Designing a nanobody against a cytoplasmic protein

The target, named only as a cytoplasmic protein, or possibly one domain of it: MKTPLNMLHDIVAQISEGTTLLEMIYINTEEMNEETDCALTCIIRSFDKTSEIAYAYIEELAKNEKAAPSHRRKYN

The starting nanobody, numbered sequentially like the target: QLQLVESGGGLVQAGGSLRLSCTASGSSNLMGWFRQGPGKEREFVAVIRVLLGGTYYVDSVKGRFTISRDNAKNTLYLQMNSLKSEDTAVYYCAAGDYDPESPDYWGKGTRVTVSS

This is the structural model for those sequences.
Amino acid sequence: MKTPLNMLHDIVAQISEGTTLLEMIYINTEEMNEETDCALTCIIRSFDKTSEIAYAYIEELAKNEKAAPSHRRKYN
Amino acid sequence: QLQLVESGGGLVQAGGSLRLSCTASGSSNLMGWFRQGPGKEREFVAVIRVLLGGTYYVDSVKGRFTISRDNAKNTLYLQMNSLKSEDTAVYYCAAGDYDPESPDYWGKGTRVTVSS
Repeated sequence: MKTPLNMLHDIVAQISEGTTLLEMIYINTEEMNEETDCALTCIIRSFDKTSEIAYAYIEELAKNEKAAPSHRRKYN
Repeated sequence: QLQLVESGGGLVQAGGSLRLSCTASGSSNLMGWFRQGPGKEREFVAVIRVLLGGTYYVDSVKGRFTISRDNAKNTLYLQMNSLKSEDTAVYYCAAGDYDPESPDYWGKGTRVTVSS
């Protein structure tokens, strides 16, 4: 059974895979007009930002699942 | 096949700084740092995208740690400032191609101890 944390890991992996493909296209394209250059870098930056947000959620979920059952569990 | 060798760990007082290095025998799309504190599970610290340099950090180190890479030396760095006792851990260099949280290659680790 996939947990929300595991599902976020899968999503980040897919985003990272797509980002790498875009980066490879950007680096390996010898000639590129300015509009295409901007579009690629904008998409890459957008994916990087999305990954950053997802990483923040992954770390929060990991802390909640693995954190000591301190005062929060006692109240429930 | 990729080999990773960390260095730069040691004992440092709280509030101090330390720079970790990791030399790689080849390249990958993602390189990063993980750490494992005493009695804890290994946790993500930071990752850099090798081709264009995007970086990500776990929240607890943002503003204090900086990941960087020297492409000419094929060396990954982690600059750790404002160290806290909670940063005490074995730090692992890691590398992979598309899942920053599931690296394919790991170094042996370098120990960092932050004394209070």

All structures and binding effects here come from computation rather than experiment.

Problem. Binder Arg49 hydrogen-bonds to target Ser16 and Thr20 and forms a salt bridge with Glu23. Binder Leu52 lies against target Glu23, Tyr26 and Ile27, and binder Asp99 against target Ala13. What do R49H, L52K and D99R do together?

Solution. The candidate scores far below the starting design, which remains the template, the design on which mutations are made. No reliable binding pose emerges. Histidine, shorter and mostly neutral, probably cannot keep the arginine's bonds, though any of the mutations could contribute.

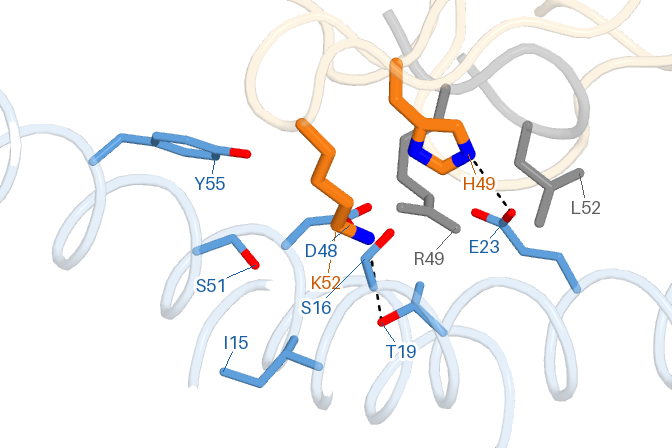
R49H and L52K, with old side chains gray, new ones orange, and target residues including Ser16, Thr19 and Glu23 blue. In every panel, a dashed line is a polar contact in that particular model; the description keeps to bonds found in a majority of the models.

Problem. Binder Pro100 rests against target Ser16. How does P100Y, which brings in a large aromatic ring, fare?

Solution. It gives a large predicted loss, and the binder cannot be placed with confidence. The ring may be too bulky, or the loop may depend on proline's restricted backbone.

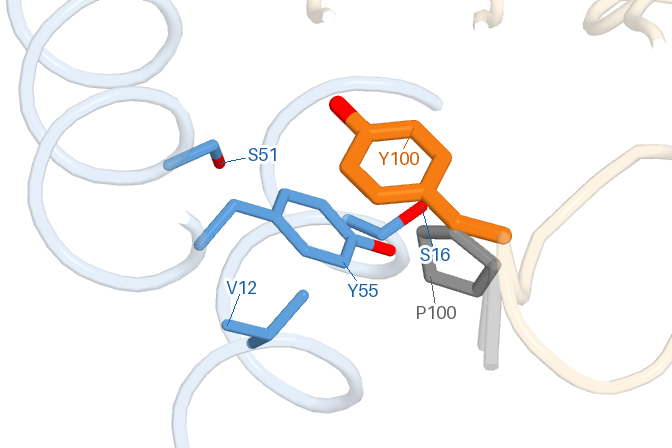
P100Y with target Val12, Ser16 and Tyr55.

Problem. Binder Tyr56 lies across target Asp48, Ser51, Glu52 and Tyr55. What happens when Y56R puts a positive charge near those acids?

Solution. The candidate is expected to be a weaker binder. Arg56 touches only target Tyr55 and forms no salt bridge. The broad ring seems to cover this helix better than a flexible charged chain.

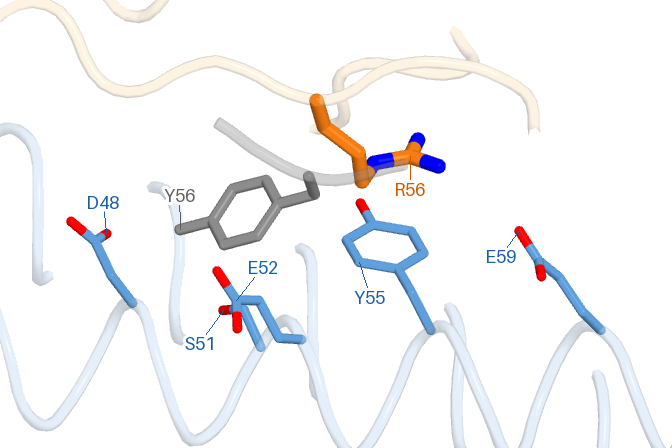
Y56R with target Asp48, Glu52 and Tyr55.

Problem. R49K keeps the charge facing target Glu23, L52K adds one beside target Tyr26 and Ile27, and Y56R replaces the ring on target Tyr55. Where does this candidate land?

Solution. Far below the template, with no dependable pose. Y56R is already unfavorable alone, and lysine at 49 probably cannot match the spread of hydrogen bonds offered by arginine's forked tip.

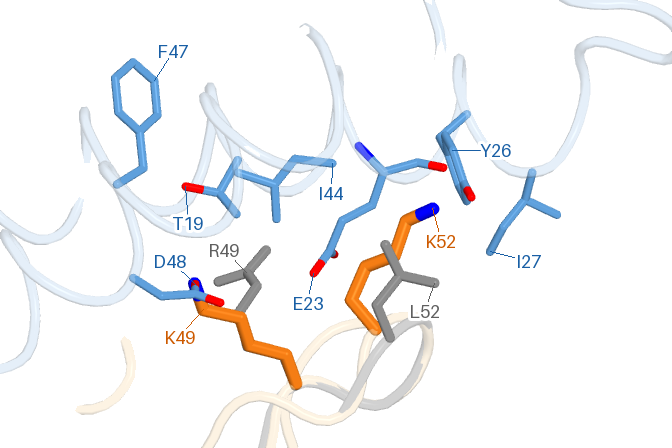
R49K and L52K overlaid on the template's pose, with target Glu23, Tyr26 and Ile27.

Problem. Binder Asn29 only grazes target Thr20, while binder Glu101 touches target His9 and Tyr55. What follows from N29F and E101F?

Solution. The candidate scores above the template and replaces it. Phe29 covers target Thr20 and Met24, while Phe101 keeps the old partners and adds target Ile58 and Glu59. Binder Tyr56 also gains a hydrogen bond to that glutamate. Burying more nonpolar surface probably helps, as may removing an acid near target Glu59, but neither mutation can be credited alone.

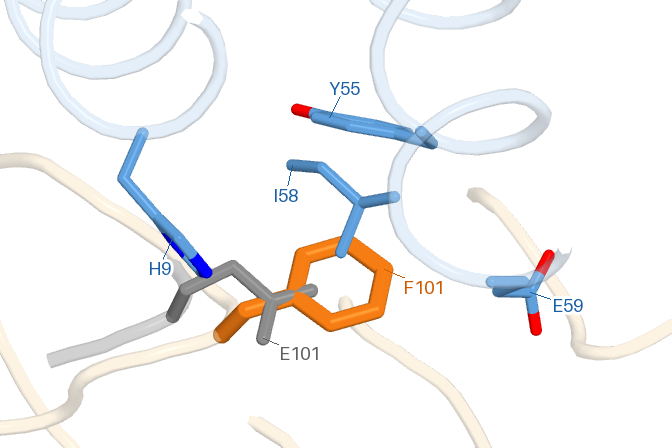
E101F with target His9, Tyr55, Ile58 and Glu59.

Problem. Binder Ser102 scarcely reaches target His9. What does S102L change?

Solution. It brings a predicted gain and is carried into the template. Leu102 settles against target His9, and binder Asp99 picks up target Val12. The longer side chain apparently covers a part of the histidine that serine leaves exposed.

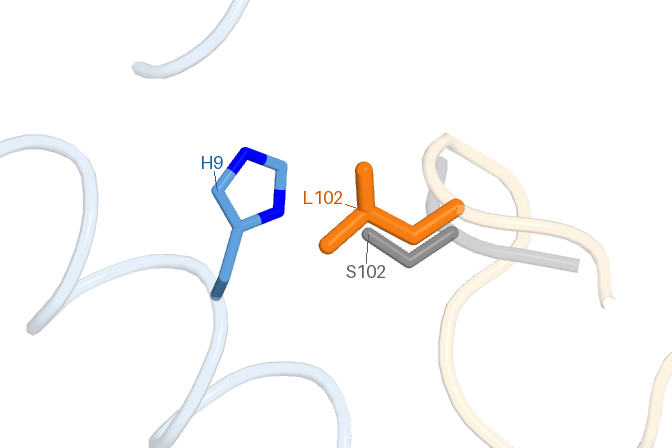
S102L with target His9.

Problem. Binder Tyr98 touches target Ala13 and Glu17, and its backbone hydrogen-bonds to target Ser16. How does Y98K compare?

Solution. It scores below the template. Lys98 keeps the backbone bond and forms a salt bridge with target Glu17, but leaves Ala13. The pose shifts, and binder Arg49 loses its bond to the backbone of target Ser16. The new charge pair seems not to repay those losses.

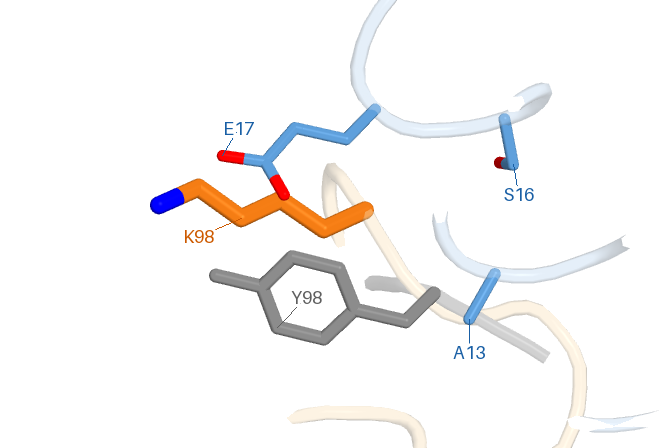
Y98K with target Ala13, Ser16 and Glu17.

Problem. Binder Arg49 bonds to target Ser16, Thr20 and Glu23, and binder Leu102 leans on target His9. What if R49L and L102R exchange their side chains?

Solution. A much weaker binder is expected, and no convincing complex forms. Leucine can make none of the arginine's polar bonds, a likely cause, although this pair does not isolate either mutation.

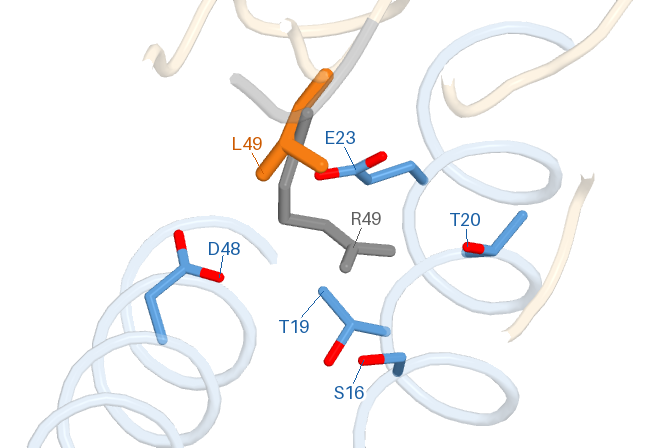
R49L with target Ser16, Thr20 and Glu23.

Problem. In the current template, binder Pro100 sits against target Tyr55. What comes of P100V, a replacement of similar size?

Solution. The result is a predicted loss. Val100 still touches target Tyr55, so the contacts do not explain it. Proline may be holding the loop in a useful shape, which would also fit P100Y.

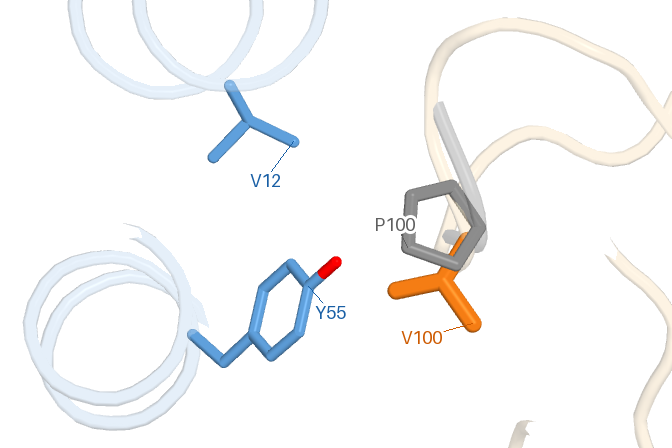
P100V with target Val12 and Tyr55.

Problem. R49K alters the residue bonded to target Ser16, Thr20 and Glu23, L52M the one on target Tyr26 and Ile27, and D99S one that now hydrogen-bonds to target His9. What is their joint effect?

Solution. The candidate scores below the template. Lys49 pairs with target Glu23 and Asp48 but drops the hydrogen bonds. Met52 trades target Ile27 for Ile44, and Ser99 hardly reaches target His9. An extra salt bridge apparently cannot replace the lost bonds.

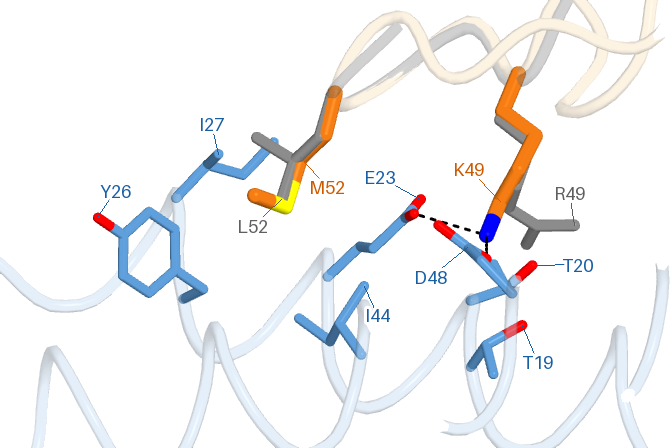
R49K and L52M with target Glu23, Tyr26, Ile44 and Asp48.

Problem. Binder Leu51 nestles against target Glu23, Met24 and Ile27, and binder Tyr98 against target Ala13 and Glu17. With an acid near each, how do L51R and Y98R fare?

Solution. The predicted loss is large. Arg98 keeps the tyrosine's contacts and adds a salt bridge to target Glu17, but Arg51 retains only target Ile27. Lost nonpolar packing at 51 is a plausible contributor.

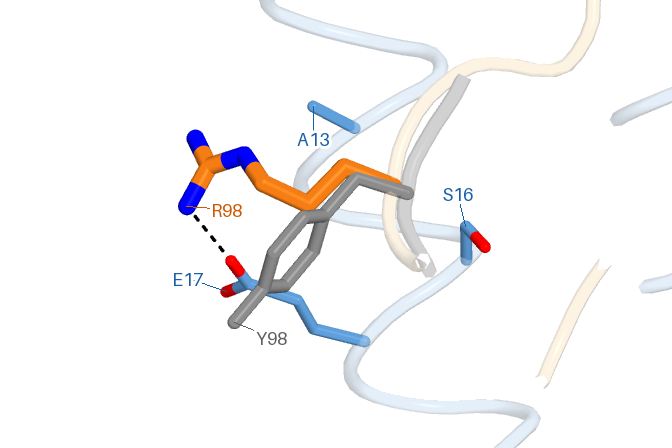
Y98R with target Ala13, Ser16 and Glu17.

Problem. R49H shortens the residue bonded to target Ser16, Thr20 and Glu23, and L102T puts a small polar residue where leucine meets target His9. What should we expect?

Solution. This candidate scores far below the template and has no trustworthy pose. As with the earlier R49H candidate, broken polar bonds are suspect, and threonine may also cover the target histidine poorly.

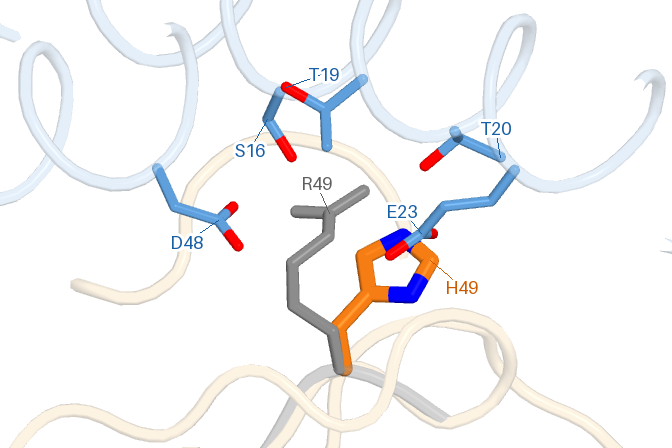
R49H overlaid on the template's pose, with target Ser16, Thr20 and Glu23.

Problem. Binder Tyr56 contacts target Glu52, Tyr55 and Glu59, while binder Tyr98 and Asp99 line the target helix from His9 to Glu17. What do Y56R, Y98Q and D99E produce?

Solution. They produce a large predicted loss and a shifted pose. Arg56 and Glu99 hydrogen-bond to target Tyr55, but Gln98 finds no lasting partner, and binder Pro100 and Phe101 come off that tyrosine. The new polar bonds seem a poor exchange for nonpolar packing.

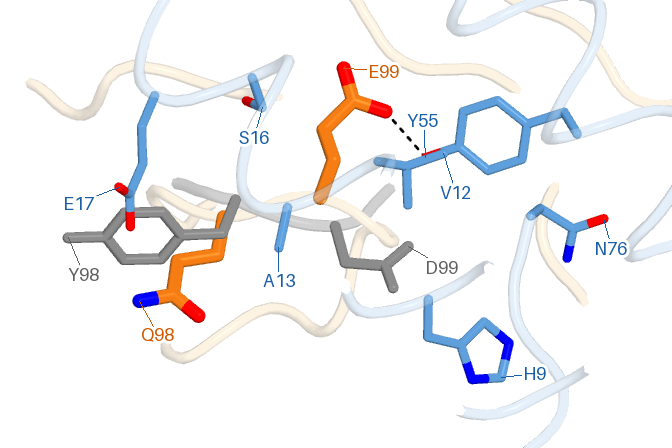
D99E and Y98Q with target His9, Ser16, Glu17 and Tyr55.

Problem. Binder Leu52 touches target Glu23, Tyr26 and Ile27, while binder Pro100 and Leu102 touch target Tyr55 and His9, respectively. How does the interface respond to L52Y, P100V and L102Y?

Solution. The candidate is expected to bind much more weakly. The binder moves: Tyr52 meets target Glu23 and Ile44, Tyr102 turns to target Tyr75, and Val100 makes only glancing contact. The rings may fit poorly in the leucine sites, compounding the cost of P100V.

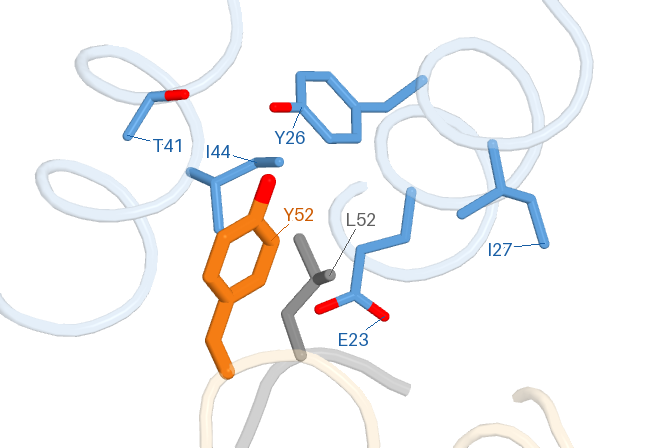
L52Y with target Glu23, Tyr26, Ile27 and Ile44.

Problem. Binder Arg49 bonds to target Ser16, Thr20 and Glu23, binder Phe101 covers target Tyr55, Ile58 and Glu59, and binder Leu102 meets target His9. What about R49N, F101I and L102P?

Solution. Together they score far below the template, leaving the pose uncertain. Asparagine lacks arginine's reach and charge, and a new proline may distort the loop, but the effects cannot be separated.

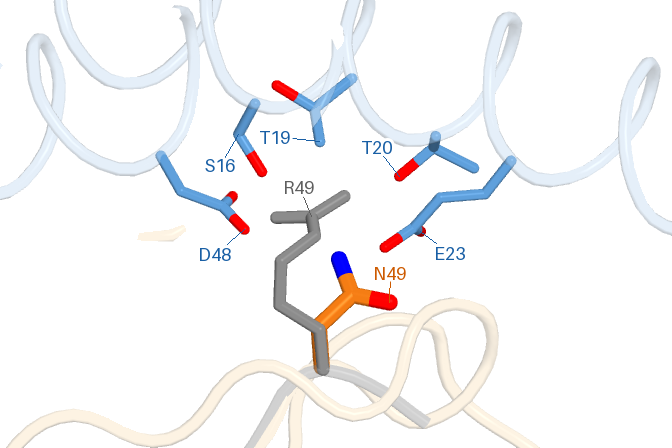
R49N overlaid on the template's pose, with target Ser16, Thr20 and Glu23.

Problem. Binder Tyr56 lies on target Glu52, Tyr55 and Glu59, and binder Asp99 and Leu102 share target His9. Where do Y56A, D99F and L102Q lead?

Solution. They lead to a large predicted loss, without a credible pose. Alanine cannot cover the tyrosine's footprint and phenylalanine cannot make the aspartate's hydrogen bond, so both patches probably suffer.

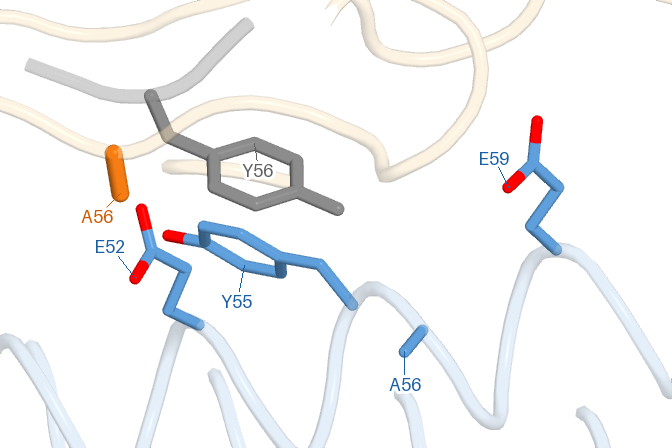
Y56A with target Glu52, Tyr55 and Glu59.

Problem. Y98K replaces the ring on target Ala13 and Glu17, F101L the ring on target Tyr55, Ile58 and Glu59, and L102R the leucine on target His9. How does the combination fare?

Solution. It is expected to be a stronger binder and becomes the template. Arg102 lies against target His9 and hydrogen-bonds to both it and target Asn6. Leu101 keeps target Tyr55 and Ile58, while Lys98 keeps target Glu17 and the backbone bond to Ser16. Since Y98K alone is a predicted loss, its companions probably compensate or change its setting, plausibly through the new bonds at 102.

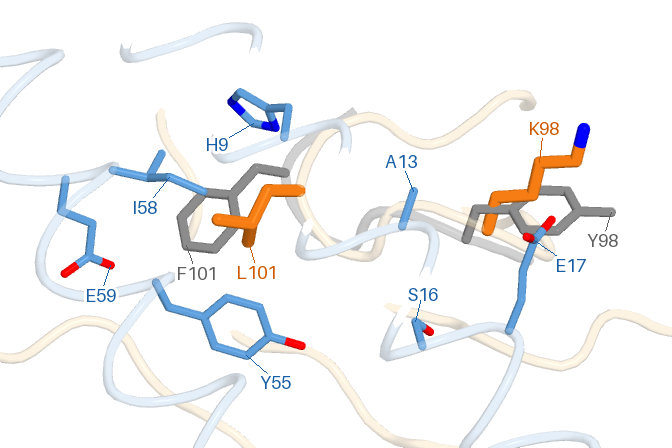
F101L and Y98K with target Ser16, Glu17, Tyr55 and Ile58.

Problem. Binder Lys98 touches target Ser16 and Glu17, and binder Arg102 bonds to target Asn6 and His9. What happens when K98Y and R102S restore the starting residues?

Solution. The candidate scores far below the template. Tyr98 adds target Thr20 and Met24, but Ser102 makes no consistent contact. Because tyrosine outscores lysine in the earlier single mutation, losing the arginine is the likelier cause.

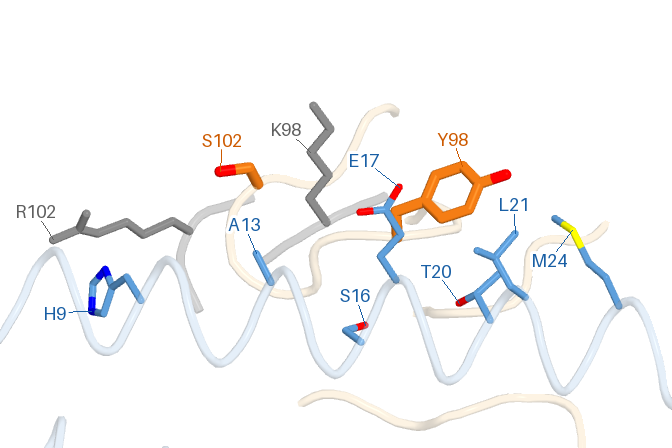
K98Y and R102S with target His9, Glu17, Thr20 and Met24.

Problem. Binder Leu51 still rests on target Glu23, Met24 and Ile27. What does L51K do by itself?

Solution. It causes a large predicted loss. Lys51 holds only target Ile27 and makes no salt bridge with Glu23, echoing L51R. This site appears to suit a nonpolar side chain despite the neighboring acid.

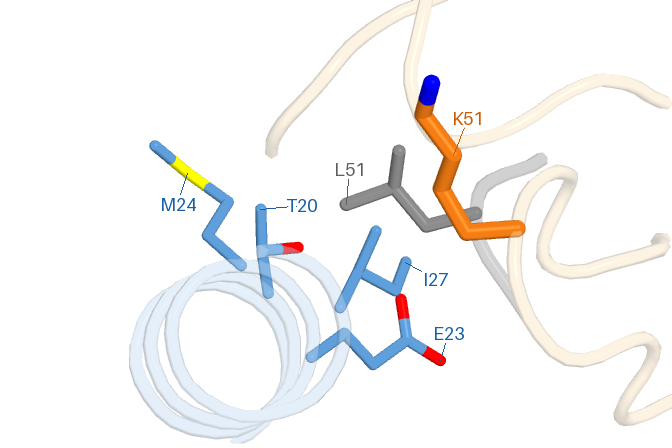
L51K with target Glu23, Met24 and Ile27.

The best design overall carries N29F, Y98K, E101L and S102R. It scores far above the start, and its interface is predicted with confidence.

Its sequence: QLQLVESGGGLVQAGGSLRLSCTASGSSFLMGWFRQGPGKEREFVAVIRVLLGGTYYVDSVKGRFTISRDNAKNTLYLQMNSLKSEDTAVYYCAAGDKDPLRPDYWGKGTRVTVSS

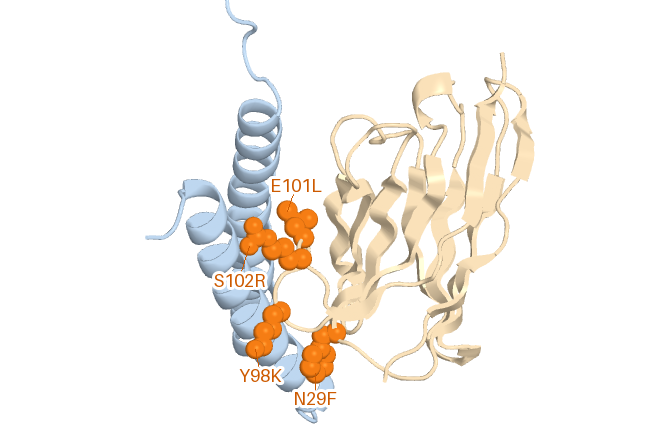
The whole final complex, with the target pale blue, the binder pale orange and side chains that differ from the start as orange spheres.

What does this target want from a binder? The predictions favor a polar anchor flanked by nonpolar packing. Binder Arg49 supplies the anchor, bonding to target Ser16, Thr20 and Glu23. Every candidate that replaces it scores lower, though each carries other mutations too. Beside it, binder Leu51 and Leu52 cover the target patch of Met24, Tyr26 and Ile27, and binder Phe29 extends the cover to target Thr20.

Around target Tyr55 and Ile58, the predictions favor binder Tyr56, Pro100 and a nonpolar residue at 101, either leucine or phenylalanine. At target His9, they favor keeping binder Asp99 and giving position 102 enough reach: leucine outscores serine, and arginine in the best design adds hydrogen bonds. Position 98 bonds to target Ser16 through its backbone, and its preferred side chain seems to depend on its neighbors.

The predictions argue against replacing the proline, shortening the anchor, or putting positive charges at binder positions 51 and 56 merely because target acids lie nearby. Here a new salt bridge does not appear to make up for lost packing or hydrogen bonds.